# Nanobody variants against a bacterial anti-sigma factor antagonist

The target is a bacterial anti-sigma factor antagonist: MKISEKRITDVVVLNLEGSLMGGPEAVSLNETVNRYLDEKSLKLVLNLQSVERVNSSGLGILIKALTTFKTNGGILKLANVNPNVKNLLVITKLNTILDSYDSVEAAVKSF

The starting nanobody, numbered sequentially rather than by an antibody scheme: EVQLVESGGGLVQPGGSLRLSCAASGFLSSDSIIGWFRQAPGQEREFVAWILLLSDTEYYSDSAKGRFTISRDNAKNTVYLQMNSLKPEDTGVYFCAKLKLGGGGRSGYDSWGQGTQVTVSS

Modelled complex:
């Protein structure tokens, strides 16, 4: 999985590409989230446009990132979640605590 | 093939405690998610909690948070729901279920137990 960063105003946008399946992507995402908290970059959008699959380990990564960010005063939002990933969020009820948007622009404007 | 069997339900007074068990027969991989649901008569099943077995990541409904604890026994293929500070509105049949991840398709809970009755009344 690839991670790339873009900043729009005071919002950090992380573009994720590939599958969110655990392993190295867990380490990379956790390190990135902690770095943003250390910098006090507290507004984060995860762009999932290029994420086709999320397994149970990947779901754990998302929950950890959200929890870590929220408990340190940050706000984490999702953008461009495909229908299958959206179904997973709904069936696990994570859609009630993860705000998602149809575009990165909409997510950024929602801060 | 995985079969799930709930146990530990019963009659309890408000403020009491119960521990429910969800025993799996057959293979249950460590990357499985096991969820607890409840259903009052005439109502839809309501989510209570789930646990990811690989990392022990837990998630709770708003009604369960702070009162219920989901856990598992590594050796026994069993997931528990410890329910404290029980209220009459917690009354219902409690089911456990295994989440089937869809990969590139839709996900859903596809293995359900028969349920165990929990009744909270004075």
């Amino acid at each position: 999985m690839k991670i790339s960063e873009k900043r729009i105003t005071d919002v950090v946008v992380l573009n994720l590409e590939g599958s969110l399946m655990g392993g190295p992507e867990a380490v990379s995402l956790n390190e990135t989230v902690n770095r943003y908290l250390d910098e006090k970059s507290l507004k984060l959008v995860l762009n999932l446009q290029s994420v086709e699959r999320v397994n149970s380990s990947g779901l754990g990564i998302l929950i950890k990132a959200l929890t870590t960010f929220k408990t340190n005063g940050g706000i984490l939002k999702l953008a461009n979640v495909n229908p299958n990933v959206k179904n997973l969020l709904v069936i696990t009820k994570l859609n009630t605590i993860l705000d998602s948007y149809d575009s990165v622009e909409a997510a950024v404007k929602s801060f | 093939e995985v079969q799930l069997v709930e146990s530990g339900g019963g009659l309890v007074q408000p403020g009491g405690s119960l521990r429910l068990s969800c025993a799996a027969s057959g293979f249950l991989s460590s990357d499985s998610i096991i969820g607890w649901f409840r259903q009052a008569p005439g109502q839809e099943r309501e989510f209570v909690a789930w646990i990811l077995l690989l990392s022990d990541t837990e998630y709770y409904s708003d009604s369960a948070k702070g009162r219920f604890t989901i856990s598992r026994d590594n050796a026994k293929n069993t997931v528990y729901l410890q329910m404290n500070s029980l209220k009459p509105e917690d009354t219902g049949v409690y089911f456990c279920a295994k989440l089937k991840l869809g990969g590139g398709g839709r996900s859903g809970y596809d293995s359900w137990g028969q349920g165990t009755q929990v009744t909270v009344s004075s």

All structures and outcomes here are computed, not measured, and real binding may differ.

## The edge of CDR2 and the tip of CDR3

The first candidate, Y59W, is predicted to be tolerated. Binder Y59, in CDR2, lies against target K93, L94 and I97 and hydrogen bonds to target T96 and the K93 backbone. Tryptophan keeps only the L94 and I97 contacts, which suggests that covering this hydrophobic patch matters more than the polar bonds. The starting design remains the template, the best design so far and the one that receives the next edits.

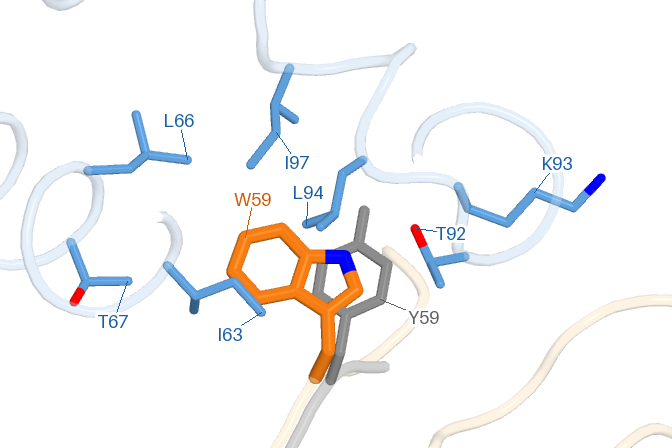
Y59W near target K93, L94 and I97, with the old side chain gray, the new one orange and target residues blue. In every panel, a dashed line is a polar contact in that particular model; some don't hold up in repeat predictions, and the text doesn't count them.

G104K/G105K leaves predicted affinity about where it was. Both CDR3 glycines only graze target N84; afterwards binder K104 still grazes it and K105 has no lasting contact. The loop tip seems to have room for long, charged side chains but little use for them, and the edits are not kept.

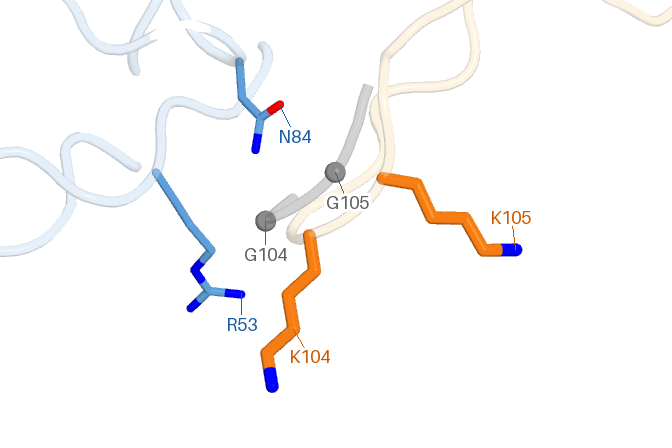
G104K/G105K with target R53 and N84.

## CDR1 and its neighbours at target S56

D31Y/L101T ranks level with the template. In CDR1, position 31 trades its backbone hydrogen bond to target S56 for packing against target S57. In CDR3, threonine keeps the leucine's contact with target N55 and replaces packing on S56 with a hydrogen bond to its backbone, while binder S107 gains contact with target L88. Losses and gains appear to balance, and the template stays.

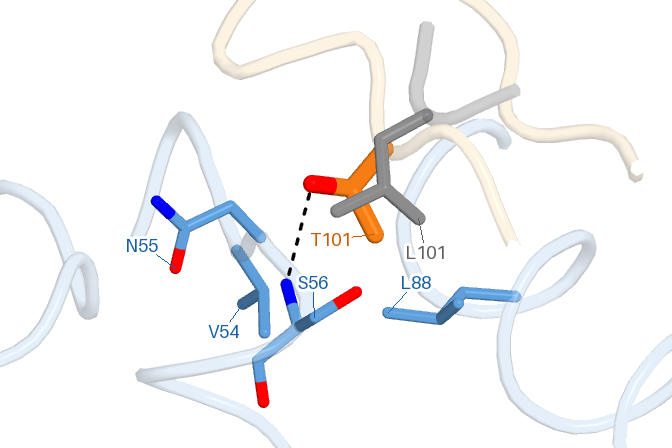
L101T among target N55, S56 and L88.

I33S/L52K is predicted to bind more weakly. Binder I33 in CDR1 and L52 in CDR2 both rest on target S56, and the variant cannot be placed reliably. Serine removes nonpolar bulk and lysine brings a charge that would be costly to bury, so either could be responsible.

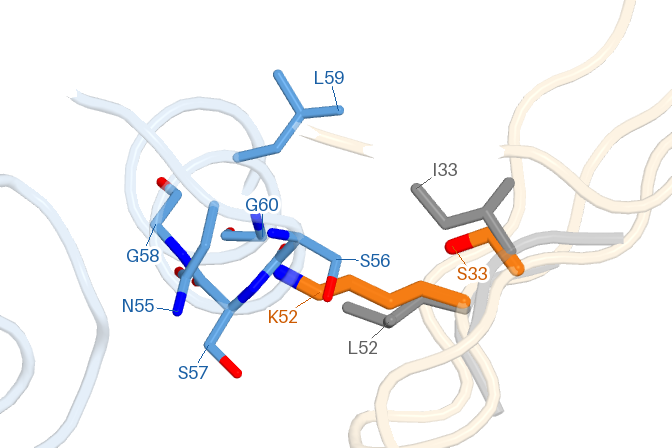
I33S/L52K laid onto the template's pose, beside target N55 through G60.

## CDR3 along the target helix from N84 to T92

With Y109T alone, predicted affinity falls. The binder's tyrosine lies against target I91, and with threonine no dependable binding mode emerges. A short, branched side chain probably cannot cover the isoleucine as a ring does.

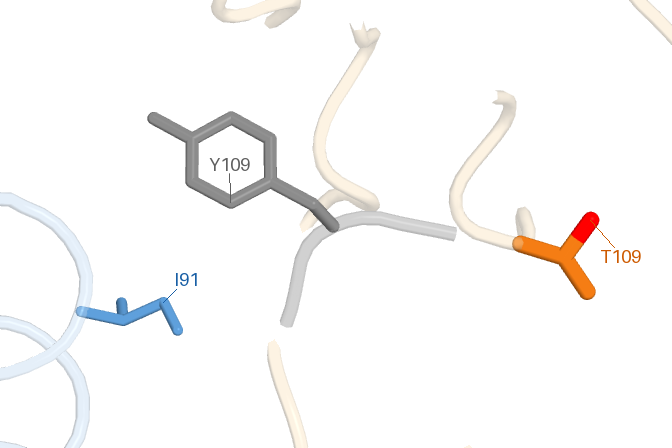
Y109T laid onto the template's pose, next to target I91.

G105N/R106N is expected to be a weaker binder. In the template, G105 brushes target N84 and R106 lies along target N87; the variant's contacts are uncertain. Since position 105 accepts lysine, shortening the arginine is the likelier cause, though the pair does not isolate it.

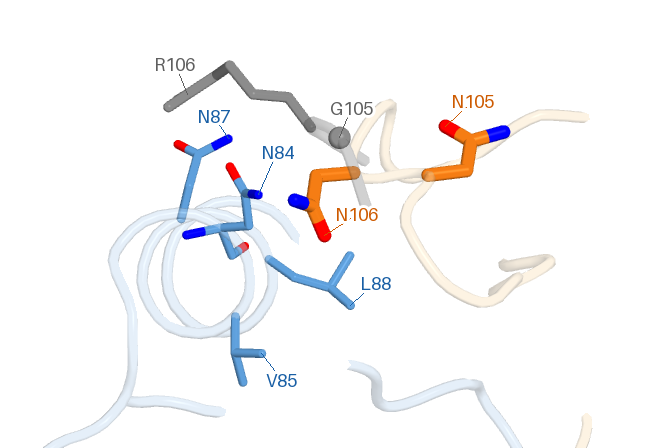
G105N/R106N with target N84, N87 and L88.

L101A/S107R ranks lower. Binder L101 normally covers target N55 and S56, and the backbone of binder S107 hydrogen bonds to target N87. The variant has no trustworthy geometry, but alanine may leave a gap that threonine could fill, or arginine may push the loop off its backbone bond.

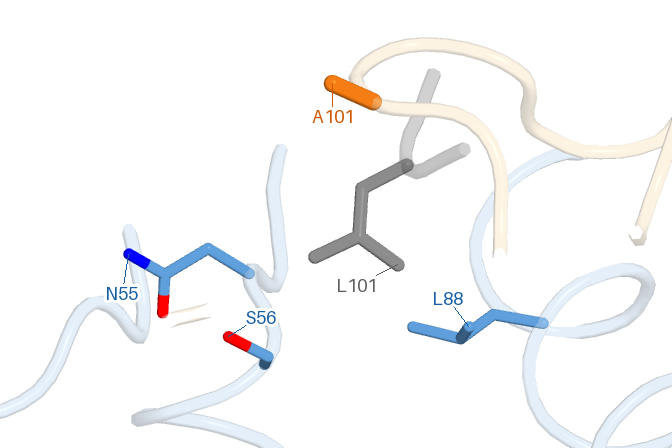
L101A laid onto the template's pose, near target N55, S56 and L88.

## The hydrophobic surface between the target helices

D31Q/W50V is predicted to be damaging. Binder W50, in CDR2, spans target L59, I63, T92 and L94 and hydrogen bonds to the T92 backbone. Valine offers neither that breadth nor a side-chain donor, and the variant finds no convincing position. Binder D31 meets target S56 through its backbone and has already given way to tyrosine without net cost, so suspicion falls mainly on losing the tryptophan.

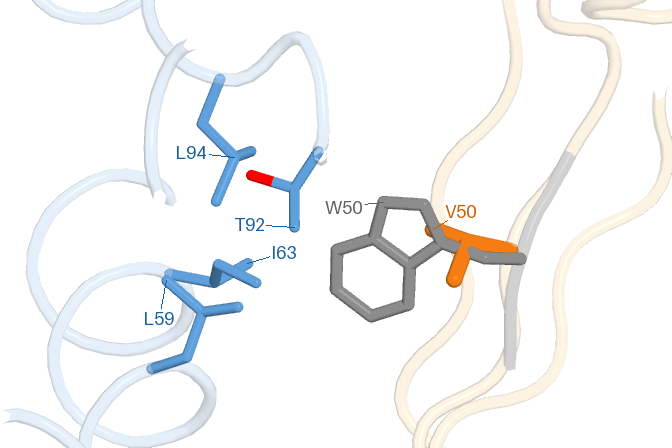
W50V laid onto the template's pose, facing target L59, I63, T92 and L94.

Predicted affinity also falls with L99I/L101W. These CDR3 leucines contact target I91 and target N55 and S56 respectively, and where their replacements sit is unresolved. Isoleucine branches closer to the backbone and tryptophan is much larger, so the trouble may be shape, even though both are hydrophobic.

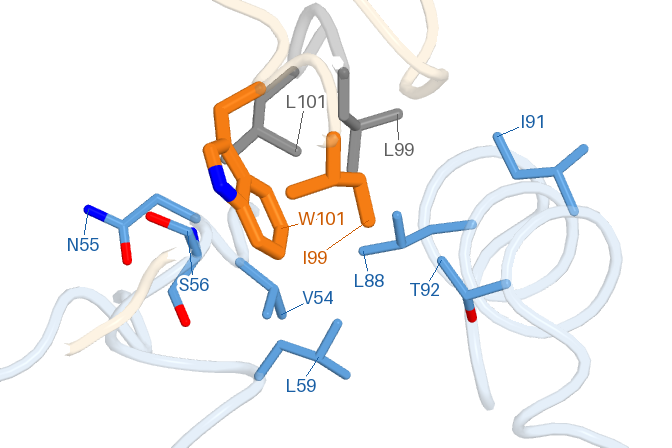
L99I/L101W near target N55, S56, L88 and I91.

Y59F is predicted to bind more tightly and becomes the template. The ring still sits against target K93, L94 and I97, while the hydrogen bonds to target T96 and the K93 backbone go with the hydroxyl. Those bonds may not have repaid the cost of stripping water from it. Together with the tolerated tryptophan, this points to a site that chiefly wants an aromatic surface.

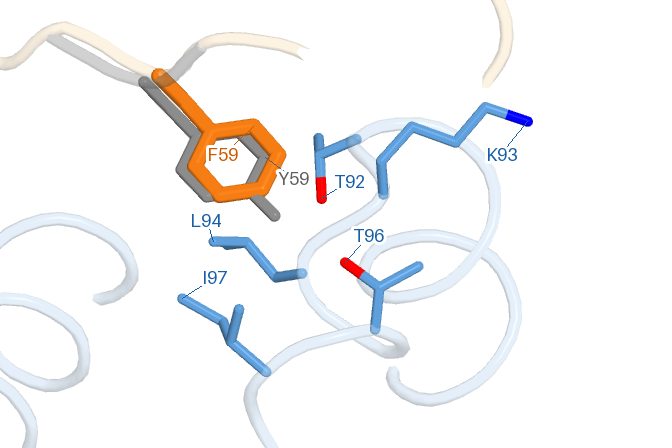
Y59F with target K93, L94, T96 and I97.

## The CDR3 and CDR2 flanks

R106S/G108L ranks far below the new template. Binder R106 had been resting on target N87, with G108 just reaching target I91, and the variant cannot be docked with confidence. Serine again shortens position 106, while leucine could crowd the loop or forbid a backbone conformation open to glycine.

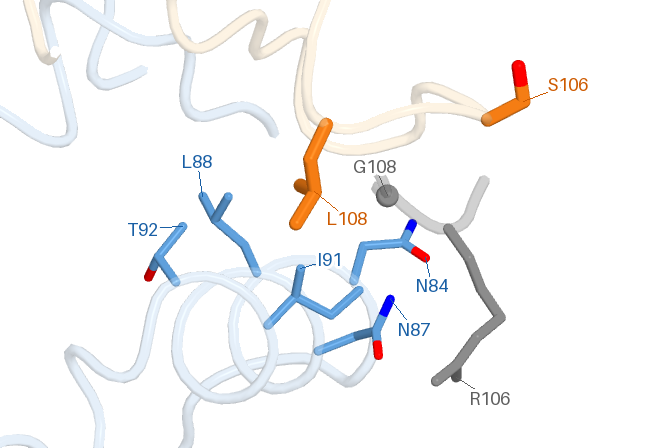
R106S/G108L beside target N87, L88 and I91.

With L54E/D56G, predicted affinity rises, and both CDR2 edits are carried forward. Binder L54 hardly meets target S57, whereas glutamate hydrogen bonds to it, a carboxylate being a natural partner for serine. Binder position 56 makes no persistent contact before or after. Glycine there might ease the turn or remove repulsion near the new glutamate, so the gain belongs to the pair.

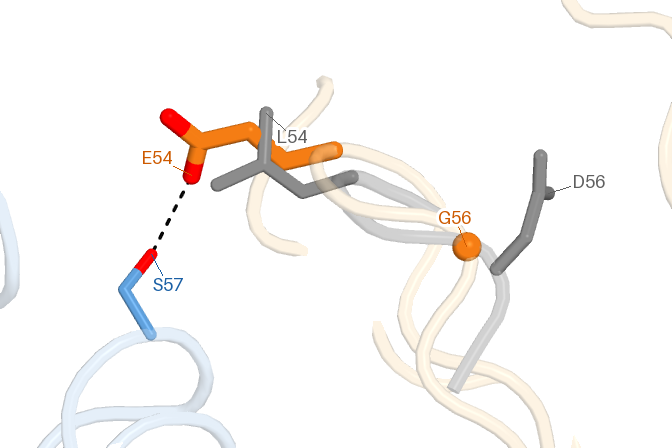
L54E/D56G with target S57.

## The CDR2 strands and the adjoining loops

L52T/F59V is expected to be a weaker binder. Threonine preserves the contact of binder position 52 with target S56, but valine holds only target L94, letting go of K93 and I97. A new contact between binder T57 and target G60 does not make up the difference. The loss fits a need for a ring at binder position 59, although L52T may contribute.

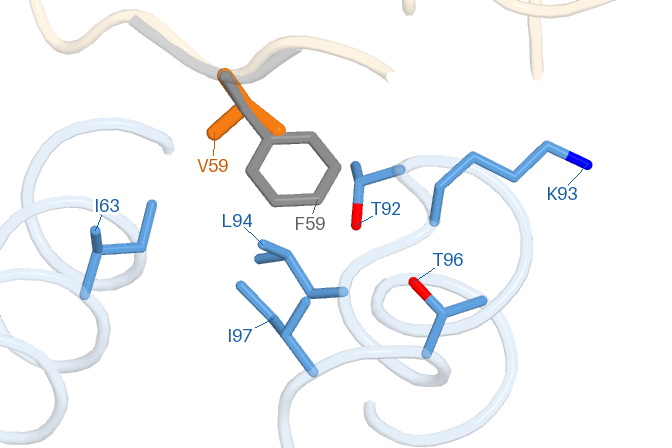
F59V near target K93, L94 and I97.

W50T/R106A is predicted to be severely damaging. It removes the indole that covers target I63, T92 and L94 and bonds to the T92 backbone, along with the arginine lying on target N87. No reliable complex results. Both positions have figured in other losing pairs, and trimming them together plausibly weakens two separate parts of the interface.

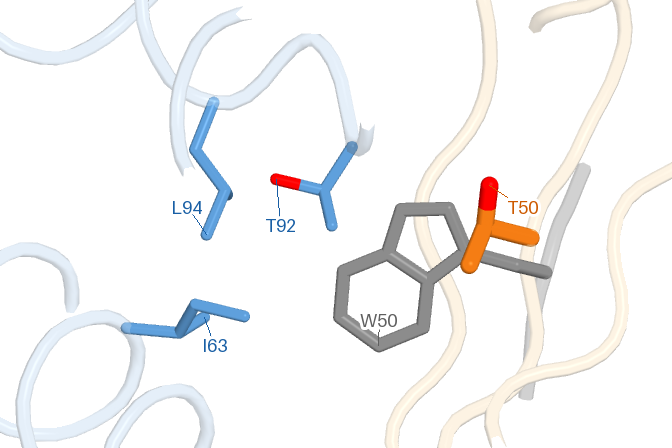
W50T facing target I63, T92 and L94.

T57I/Y109F is predicted to be advantageous and becomes the template. Binder T57 touches target I63; isoleucine keeps that contact and adds target G60, where the lack of a side chain leaves room on the helix for nonpolar bulk. Binder F109 stays on target I91 as the tyrosine did, and binder L99 gains contact with target L88. Each edit removes a hydroxyl while roughly preserving shape, and either or both could supply the gain.

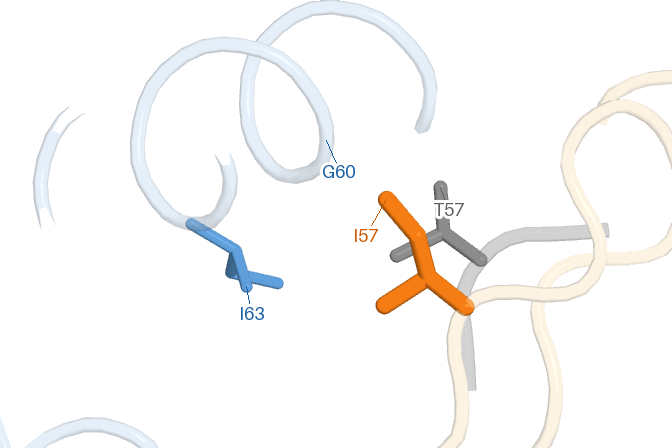
T57I with target G60 and I63.

For E54P/S107R, predicted affinity falls steeply. Proline loses the hydrogen bond to target S57 and only skims S56, while arginine loses the backbone bond to target N87 and only skims I91. The disturbance spreads: binder I33 leaves target S56 and binder W50 leaves target I63. Binder D31 rearranges its hold on target S56 and the binder's L53 backbone gains a bond there, but these apparently cannot replace the polar anchors on both flanks.

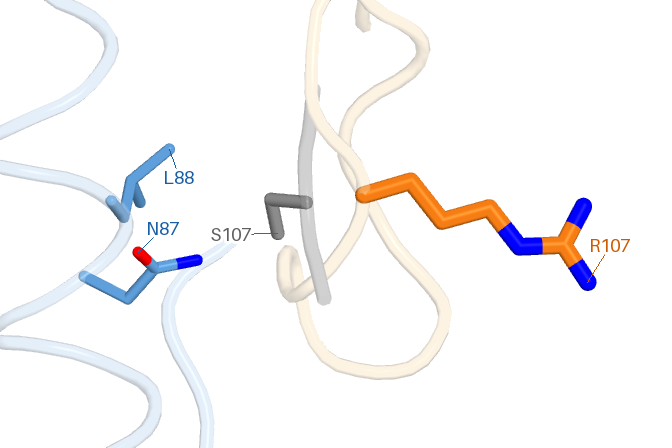
S107R beside target N87 and L88.

L52F/I57L is predicted to bind much more weakly. In this template, L52 lies just at the edge of contact with target S56 and G60, and I57 fits against target G60 and I63. The variant's placement is too uncertain to show a cause. Both side chains face the same stretch of helix, so a larger ring beside a differently branched neighbour may overcrowd it.

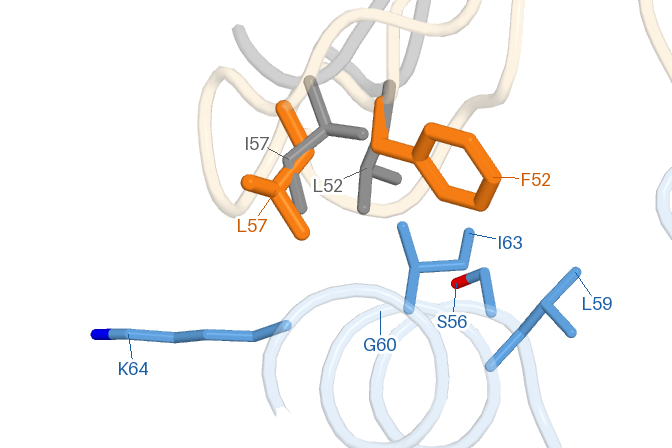
L52F/I57L near target S56, G60 and I63.

D31S/G108Y is predicted to be tolerated, with no gain, so the template is unchanged. Serine keeps the hydrogen bond to target S56, as expected of a bond made by the binder's backbone. Tyrosine, like the glycine before it, makes only glancing contact with target I91. Position 108 can therefore take bulk, which makes R106S the more suspect half of R106S/G108L.

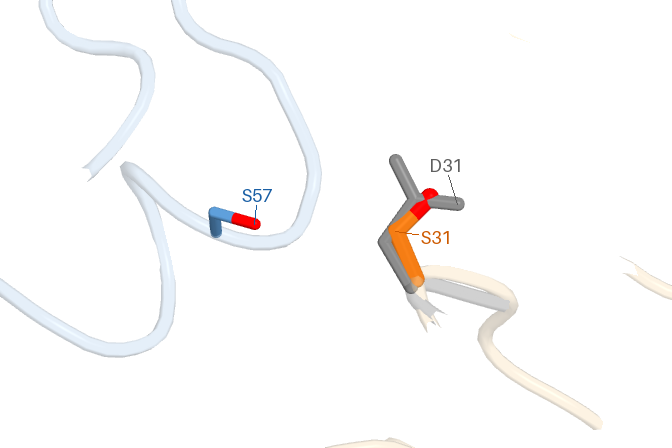
D31S with target S57.

## The whole interface

The best design carries L54E/D56G/T57I/Y59F/Y109F: EVQLVESGGGLVQPGGSLRLSCAASGFLSSDSIIGWFRQAPGQEREFVAWILLESGIEFYSDSAKGRFTISRDNAKNTVYLQMNSLKPEDTGVYFCAKLKLGGGGRSGFDSWGQGTQVTVSS

It ranks far above the starting nanobody, and its interface is predicted with moderate confidence.

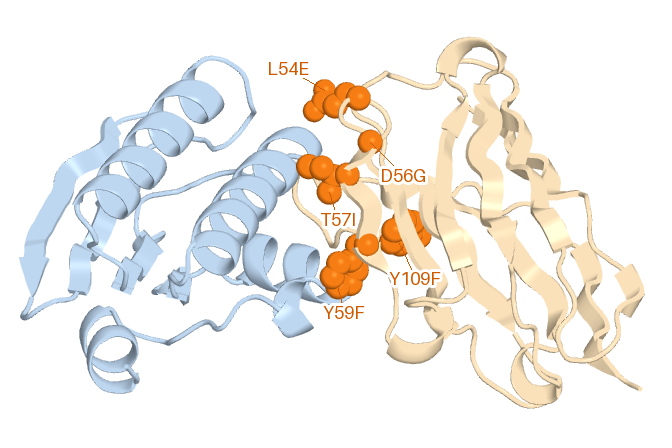
The final complex, with the target pale blue, the binder pale orange and side chains that differ from the start as orange spheres.

The predictions favor a hydrophobic centre built on the binder's CDR2. W50 covers target I63, T92 and L94 and bonds to the T92 backbone, I57 fits against target G60 and I63, and F59 covers target K93, L94 and I97, with framework F47 also on K93. In CDR3 they favor a ring at position 109 over target I91, and leucines at 99 and 101 against target L88. Phenylalanine is preferred at binder position 59, the only gain traced to a single edit.

Around that centre, the favored design has polar anchors: binder E54 to target S57, and the backbones of binder residues 31 and 107 to target S56 and N87. It also keeps binder I33 against target S56. Binder R106 looks worth retaining, since every candidate that replaces it ranks lower, although it always changes with a partner and is not among the final design's main contacts.

The predictions argue against shrinking the binder's aromatics at 50, 59 and 109. On the less direct evidence of paired edits, they also disfavor replacing L52, or using proline at 54, arginine at 107, or a very small or very large residue at 101. Binder positions 31, 104, 105 and 108 can accept quite different side chains, but the changes tried there bring no predicted benefit.